# Mutating a nanobody against a DUF3253 protein

The surface covered by this nanobody lies on a DUF3253 domain-containing protein from Acetobacteraceae. It is a patch of helices and neighbouring loops, including the N-terminus, where small and hydrophobic side chains sit among charged, mostly acidic ones.

Target sequence: MTSPSNADLSAEILRLATEAGPGKSISPSDVAQALAPPNQETDEKELWRGLLNRVRKVALALQAEGRIDILRKGKPVPAEEVRGVIRLRIRETA

Starting nanobody: EVQLLESGGGEVQPGGSLRLSCAASGFTVSVAAMSWYRQAPGKQREWVSHIFATGSTEYAESVKGRFTISRDNAKNTLYLQMSSLRAEDTAVYYCARKEIKDGRLESVWGQGTLVTVKP

Numbering is sequential along each chain, with no antibody scheme applied. Nothing was measured: all structures were predicted, and each outcome came from comparing computed interfaces.

At the start, the nanobody's CDR2 loop lay against target T2, P4, A7, D8 and L35. CDR3 covered the region around target R15, E19, D30 and A34, and the framework met target P37 and P38. Each mutant was made from, and compared with, the best nanobody so far, called the reference.

## 1. V31D

V31 in CDR1 only grazed target R15. Replacing it with aspartate put the mutant ahead in the prediction, and it became the reference. D31 stayed at the fringe of R15, while binder L105 gained packing against target L16. A negative charge near an arginine may have helped, since electrostatic attraction does not require close contact.

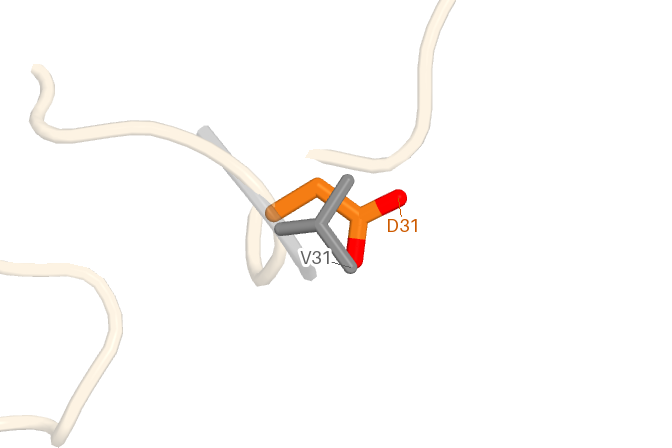
V31D, with the old side chain gray and the new one orange; target residues, blue in other close-ups, are too distant to be drawn. Only one of the repeated predictions is pictured each time, with dashes for its possible hydrogen bonds; the description keeps to bonds found in a majority of the models.

## 2. F52W

F52 in CDR2, which rested against target P4, D8 and L35, was enlarged to tryptophan. The mutant came out behind. W52 had the same partners, and binder L105 lost its contact with target L16. In this setting, the larger ring apparently added bulk without finding anything new to hold.

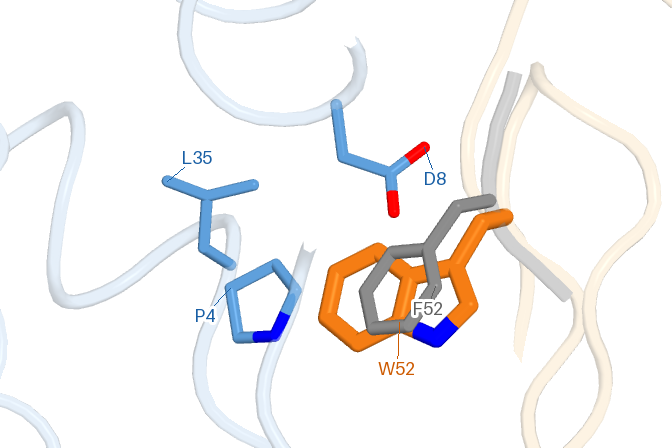
F52W beside target P4, D8 and L35.

## 3. A53I

Isoleucine replaced A53, a CDR2 residue in marginal contact with target D8 and A11. The prediction came out about level, so the reference was kept. I53 did pack against target A11, but covering a little more of an alanine may have been too small a gain to matter.

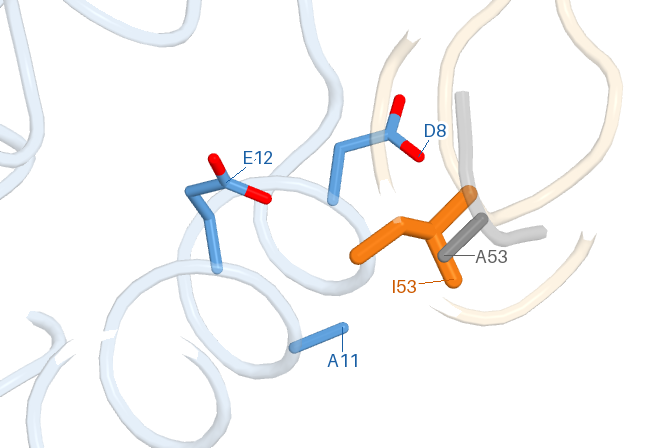
A53I with target D8, A11 and E12.

## 4. F52I, A53M, R97W and I100P

In CDR2, F52 lay on target P4, D8 and L35, and A53 skirted D8 and A11. In CDR3, R97 formed a salt bridge with target E19 near the like-charged R15. Binder I100 covered target L16, A20, I26 and D30, with a backbone hydrogen bond to E19.

Mutating all four left the design far behind, with no reliable placement on the target. Proline lacks an amide hydrogen and restricts the backbone, so I100P could have disrupted CDR3, but its effect was not isolated.

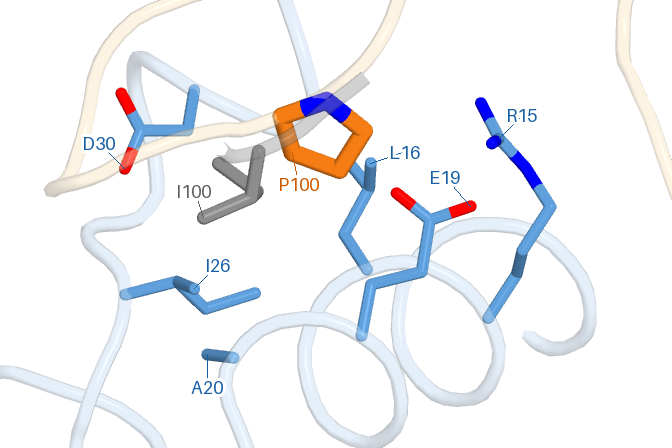
I100P laid onto the reference's pose, among target R15, L16, E19, A20, I26 and D30.

## 5. E58Y

E58 in CDR2 touched target T2 and hydrogen-bonded to its backbone. With tyrosine there, the design fell behind the reference. Y58 packed against target T2 and S3, and the hydrogen bond moved to the S3 backbone. Binder K98 gained a bond to the backbone of target Q33, but binder A32 and L105 lost their packing on target R15 and L16, respectively. These distant losses may have outweighed the gains.

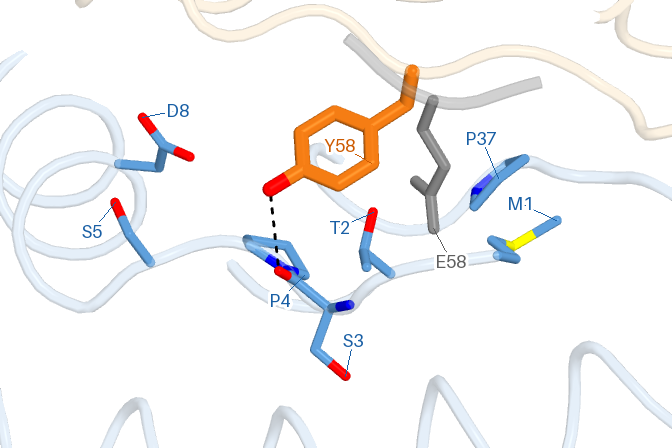
E58Y near target M1 to S5, D8 and P37.

## 6. A32E, H50L, I100H and L105W

These mutations spanned all three CDRs. A32 had leaned on target R15, and H50 on target P37. I100 covered the patch around target A20 and I26, while L105 met target L16, D30, Q33 and A34.

The mutant came out far behind, and its position on the target was uncertain. Exchanging two aliphatic CDR3 side chains for rings may have spoiled their fit, although the other mutations could equally have contributed.

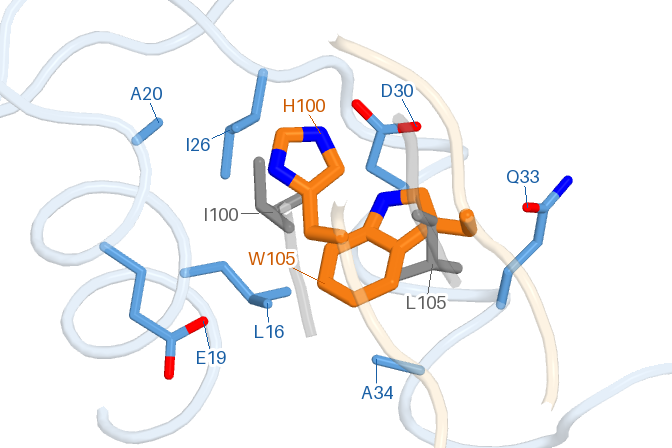
L105W and I100H with target L16, E19, A20, I26, D30, Q33 and A34.

## 7. A33S and E58W

Serine replaced A33 in CDR1, which lightly touched target E12 and L35, and tryptophan replaced E58, the partner of target T2. The pair finished roughly even with the reference and was not kept.

S33 hydrogen-bonded to target E12. W58 retained the bond to the T2 backbone and spread over target T2, S3, P4, L35, A36 and L51. Other hydrogen bonds appeared, but binder A32, Y37 and L105 lost packing, so gains and losses may have cancelled.

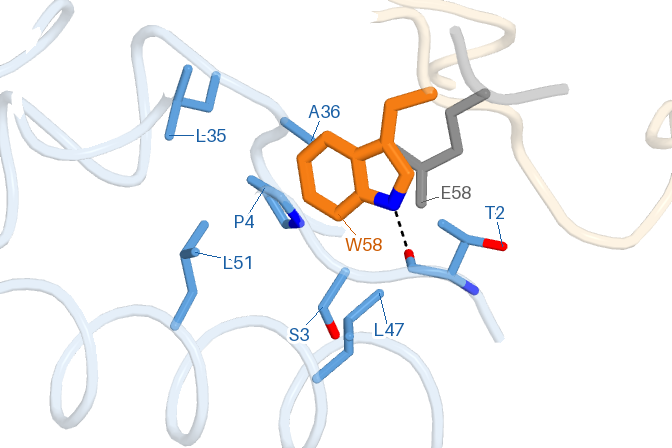
E58W among target T2, S3, P4, L35, A36, L47 and L51.

## 8. E58S and I100H

E58, bonded to the backbone of target T2, was shortened to serine, and I100, on target L16, A20, I26 and D30, became histidine. The prediction placed this mutant behind. S58 still touched T2 but lost the hydrogen bond. H100 gained a bond to target D30 and gave up packing on L16. A polar ring may suit this largely hydrophobic patch less well, though either mutation could explain the result.

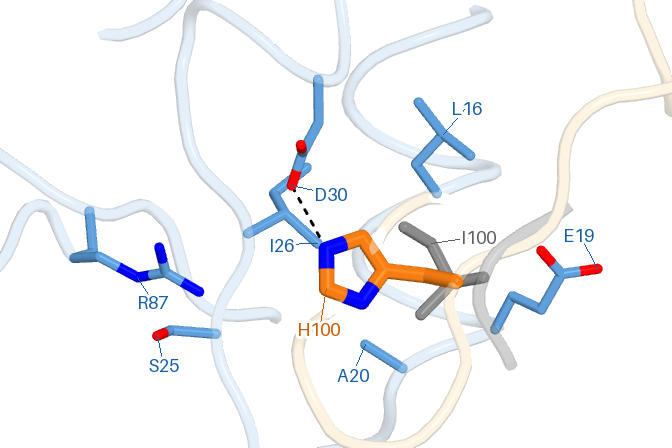
I100H with nearby target residues, including L16, E19, A20, I26 and D30.

## 9. K98D

K98 in CDR3 lay against target A34, and its backbone hydrogen-bonded to target R15. Mutation to aspartate alone sent the design far behind, leaving no dependable pose to inspect. A short, negative side chain plausibly sacrificed lysine's long aliphatic stem while facing repulsion from an acidic surface.

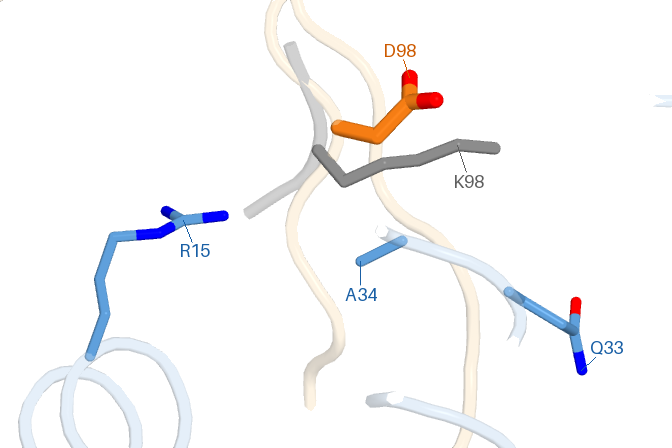
K98D laid onto the reference's pose, beside target R15, Q33 and A34.

## 10. H50M, A53I, R97Y and E99R

Before these mutations, H50 contacted target P37, and A53 sat at the edge of target D8 and A11. R97 paired with target E19 close to R15, and E99 brushed target R15, L16 and E19. The combination came out far ahead, and all four mutations entered the reference.

I53 packed against target A11 and E12, whereas M50, Y97 and R99 made only light contact. The backbones of binder D31 and T54 gained hydrogen bonds to target R15 and D8, respectively. Removing the positive charge at 97 may have eased repulsion from R15, while E99R may have complemented the acidic surface. A53I alone had changed little, so the gain probably needed at least one of the others.

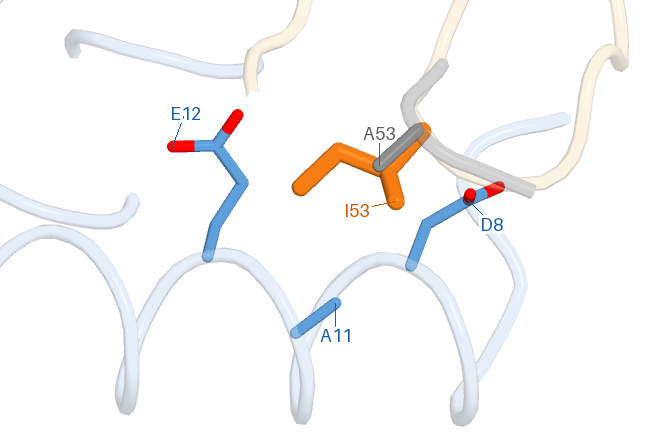
A53I against target D8, A11 and E12.

## 11. A33S and F52W

In the new reference, A33 scarcely reached target E12, A34 and L35, while F52 lay on target S3, P4, D8 and L35. Serine and tryptophan together moved the design ahead, and both were carried forward.

S33 hydrogen-bonded to target E12 through both side chain and backbone. W52 extended its packing to target T2 and bonded to the L35 backbone, as an indole NH can and a phenyl ring cannot. F52W alone had fallen behind earlier, so its effect probably depended on S33 or on the intervening mutations.

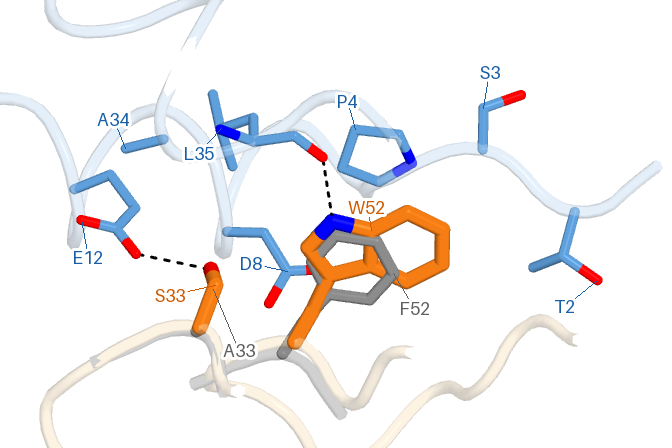
F52W and A33S with target T2, S3, P4, D8, E12, A34 and L35.

## 12. K98V and R99H

Valine replaced K98, which packed against target Q33 and A34, and histidine replaced R99, on the margin of target R15, L16 and E19. This pair landed far behind. V98 kept the backbone bond to R15 but no longer reached Q33. Binder W52 and E58 lost hydrogen bonds, and I100 lost contact with target I26. Removing two positive charges may have weakened the predicted attraction to the target.

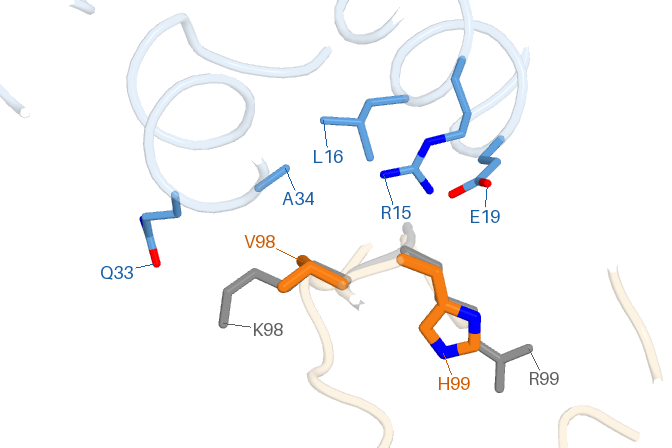
K98V and R99H near target R15, L16, E19, Q33 and A34.

## 13. A32Y and R99F

Aromatic rings were introduced at A32, which rested on target R15, and R99, which grazed target R15, L16 and E19. The prediction put the mutant far behind. Y32 kept the R15 contact and added a hydrogen bond to target E19, while F99 remained peripheral. However, binder D31 lost its bond to R15, and M50 its packing on target L35. Crowding at 32 or the lost charge at 99 could have been responsible.

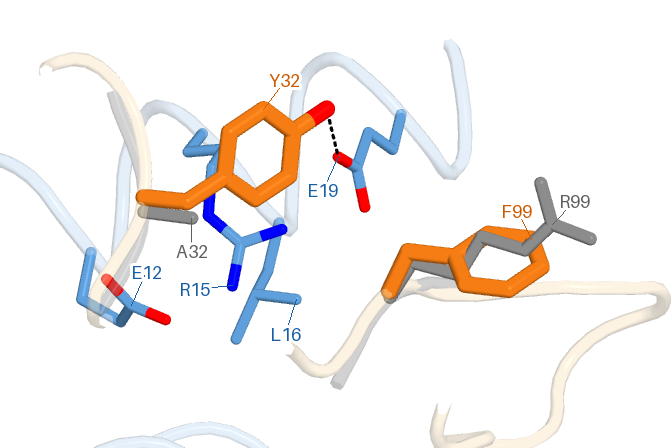
A32Y and R99F beside target E12, R15, L16 and E19.

## 14. D31E and S56T

D31, whose backbone bonded to target R15, became glutamate, and S56 in CDR2, only just touching target T2, became threonine. The mutant came out about level, and the reference stood. Both contacts persisted, as might be expected when charge and hydroxyl are conserved and the hydrogen bond comes from the main chain.

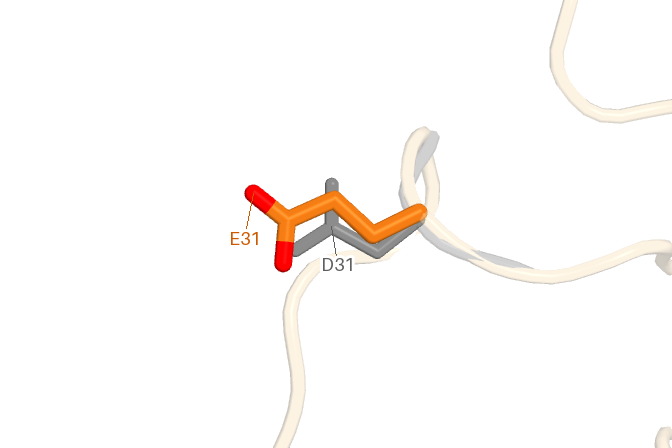
D31E, with no target residue near enough to be drawn.

## 15. A32L, T54R, E58D and K98S

A32 had contacted target R15, and T54 in CDR2 lay on target A7 and D8, bonding to D8 through side chain and backbone. E58 held target M1 and T2, while K98 met target R15, Q33 and A34.

With these four mutations, the design dropped far behind. L32 still touched R15, but R54 lost the side-chain bond to D8, D58 lost M1 and the bond to T2, and S98 lost Q33. Several small losses probably added up; placing arginine beside aspartate did not produce a salt bridge.

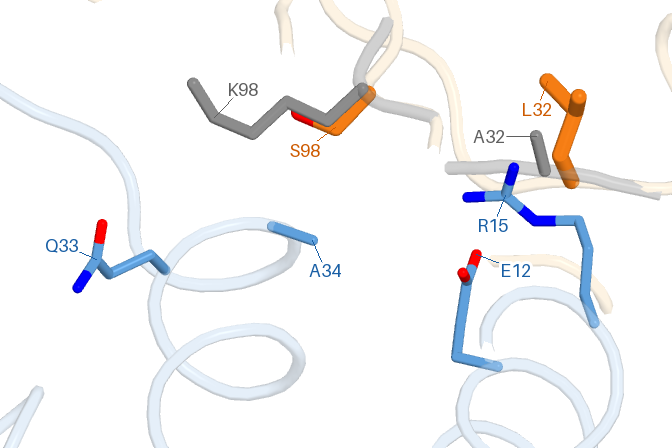
K98S and A32L with target E12, R15, Q33 and A34.

## 16. S33I

S33, hydrogen-bonded to target E12, was changed to isoleucine. This single mutation came out far behind. I33 packed against target E12 and L35 without the hydrogen bonds, and binder D31, M50 and W52 each lost contact with a partner. A branched hydrocarbon cannot satisfy a carboxylate, and its bulk probably disturbed neighbouring residues too.

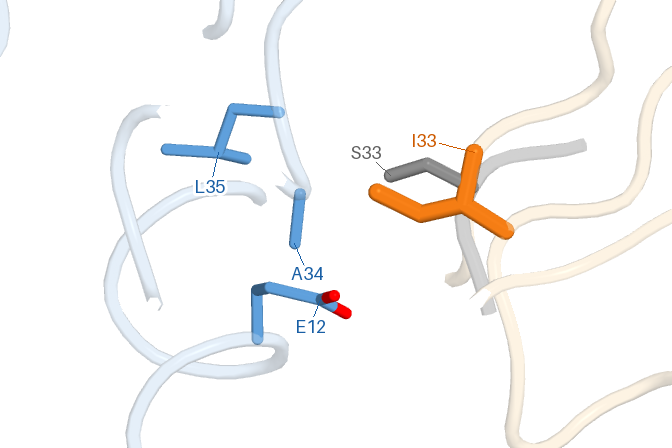
S33I beside target E12, A34 and L35.

## 17. R99Y and L105H

In CDR3, tyrosine replaced R99, loosely adjacent to target R15, L16 and E19, and histidine replaced L105, which lay on target D30 and Q33. The mutant finished far behind, with a pose too uncertain for contacts to explain why. Lost positive charge and lost aliphatic packing were both possible causes.

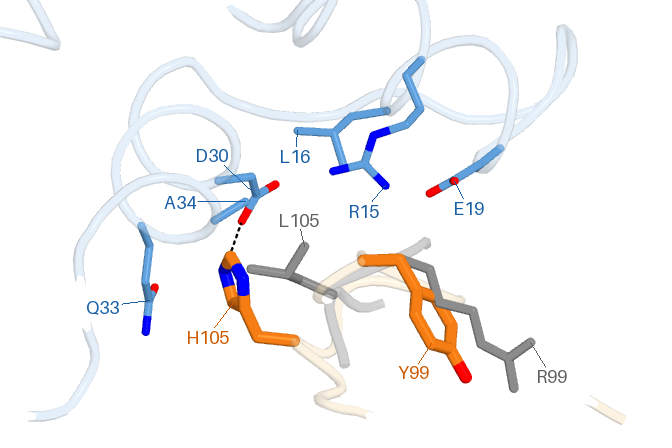
L105H and R99Y with target R15, L16, E19, D30, Q33 and A34.

## The final design and what the target wants

Mutant 11 was the best design overall and came out far ahead of the start in the prediction. It carried V31D, A33S, H50M, F52W, A53I, R97Y and E99R. Its interface was predicted with confidence, although real binding remains untested.

Final nanobody: EVQLLESGGGEVQPGGSLRLSCAASGFTVSDASMSWYRQAPGKQREWVSMIWITGSTEYAESVKGRFTISRDNAKNTLYLQMSSLRAEDTAVYYCAYKRIKDGRLESVWGQGTLVTVKP

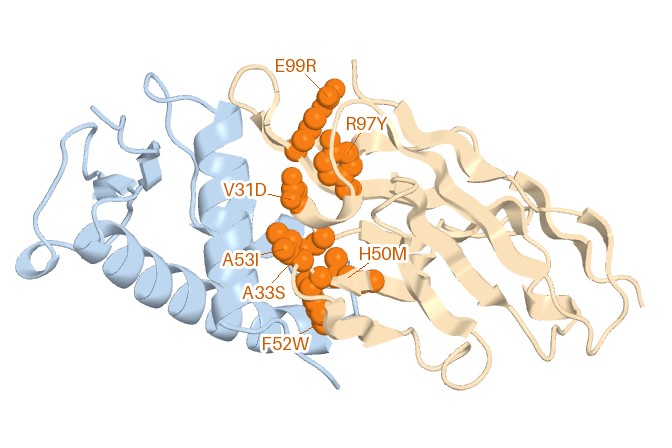
The final complex, with the target pale blue, the binder pale orange and side chains that differ from the start as orange spheres.

In CDR1, the predictions favored an acidic residue at 31 near target R15 and a small hydrogen-bond donor, serine, at 33 facing target E12. In CDR2, they favored a combination of M50 and W52 around target L35, I53 on target A11, the T54 hydroxyl on target D8 and E58 reaching the target's N-terminus. Framework Y37 and W47 supplied aromatic packing on the target's prolines.

In CDR3, the preferred arrangement had neutral Y97 beside target R15, positive K98 and R99, and aliphatic I100 and L105 on the patch around target I26 and D30. Apart from K98, these CDR3 preferences rested on combined mutations and are less certain.

The clearest things to avoid were a negative charge at binder position 98 and a bulky hydrophobe at 33. Every mutant that enlarged A32, removed K98 or R99, or replaced I100 or L105 also came out behind. Overall, the predictions favored additions that left the established contacts largely intact.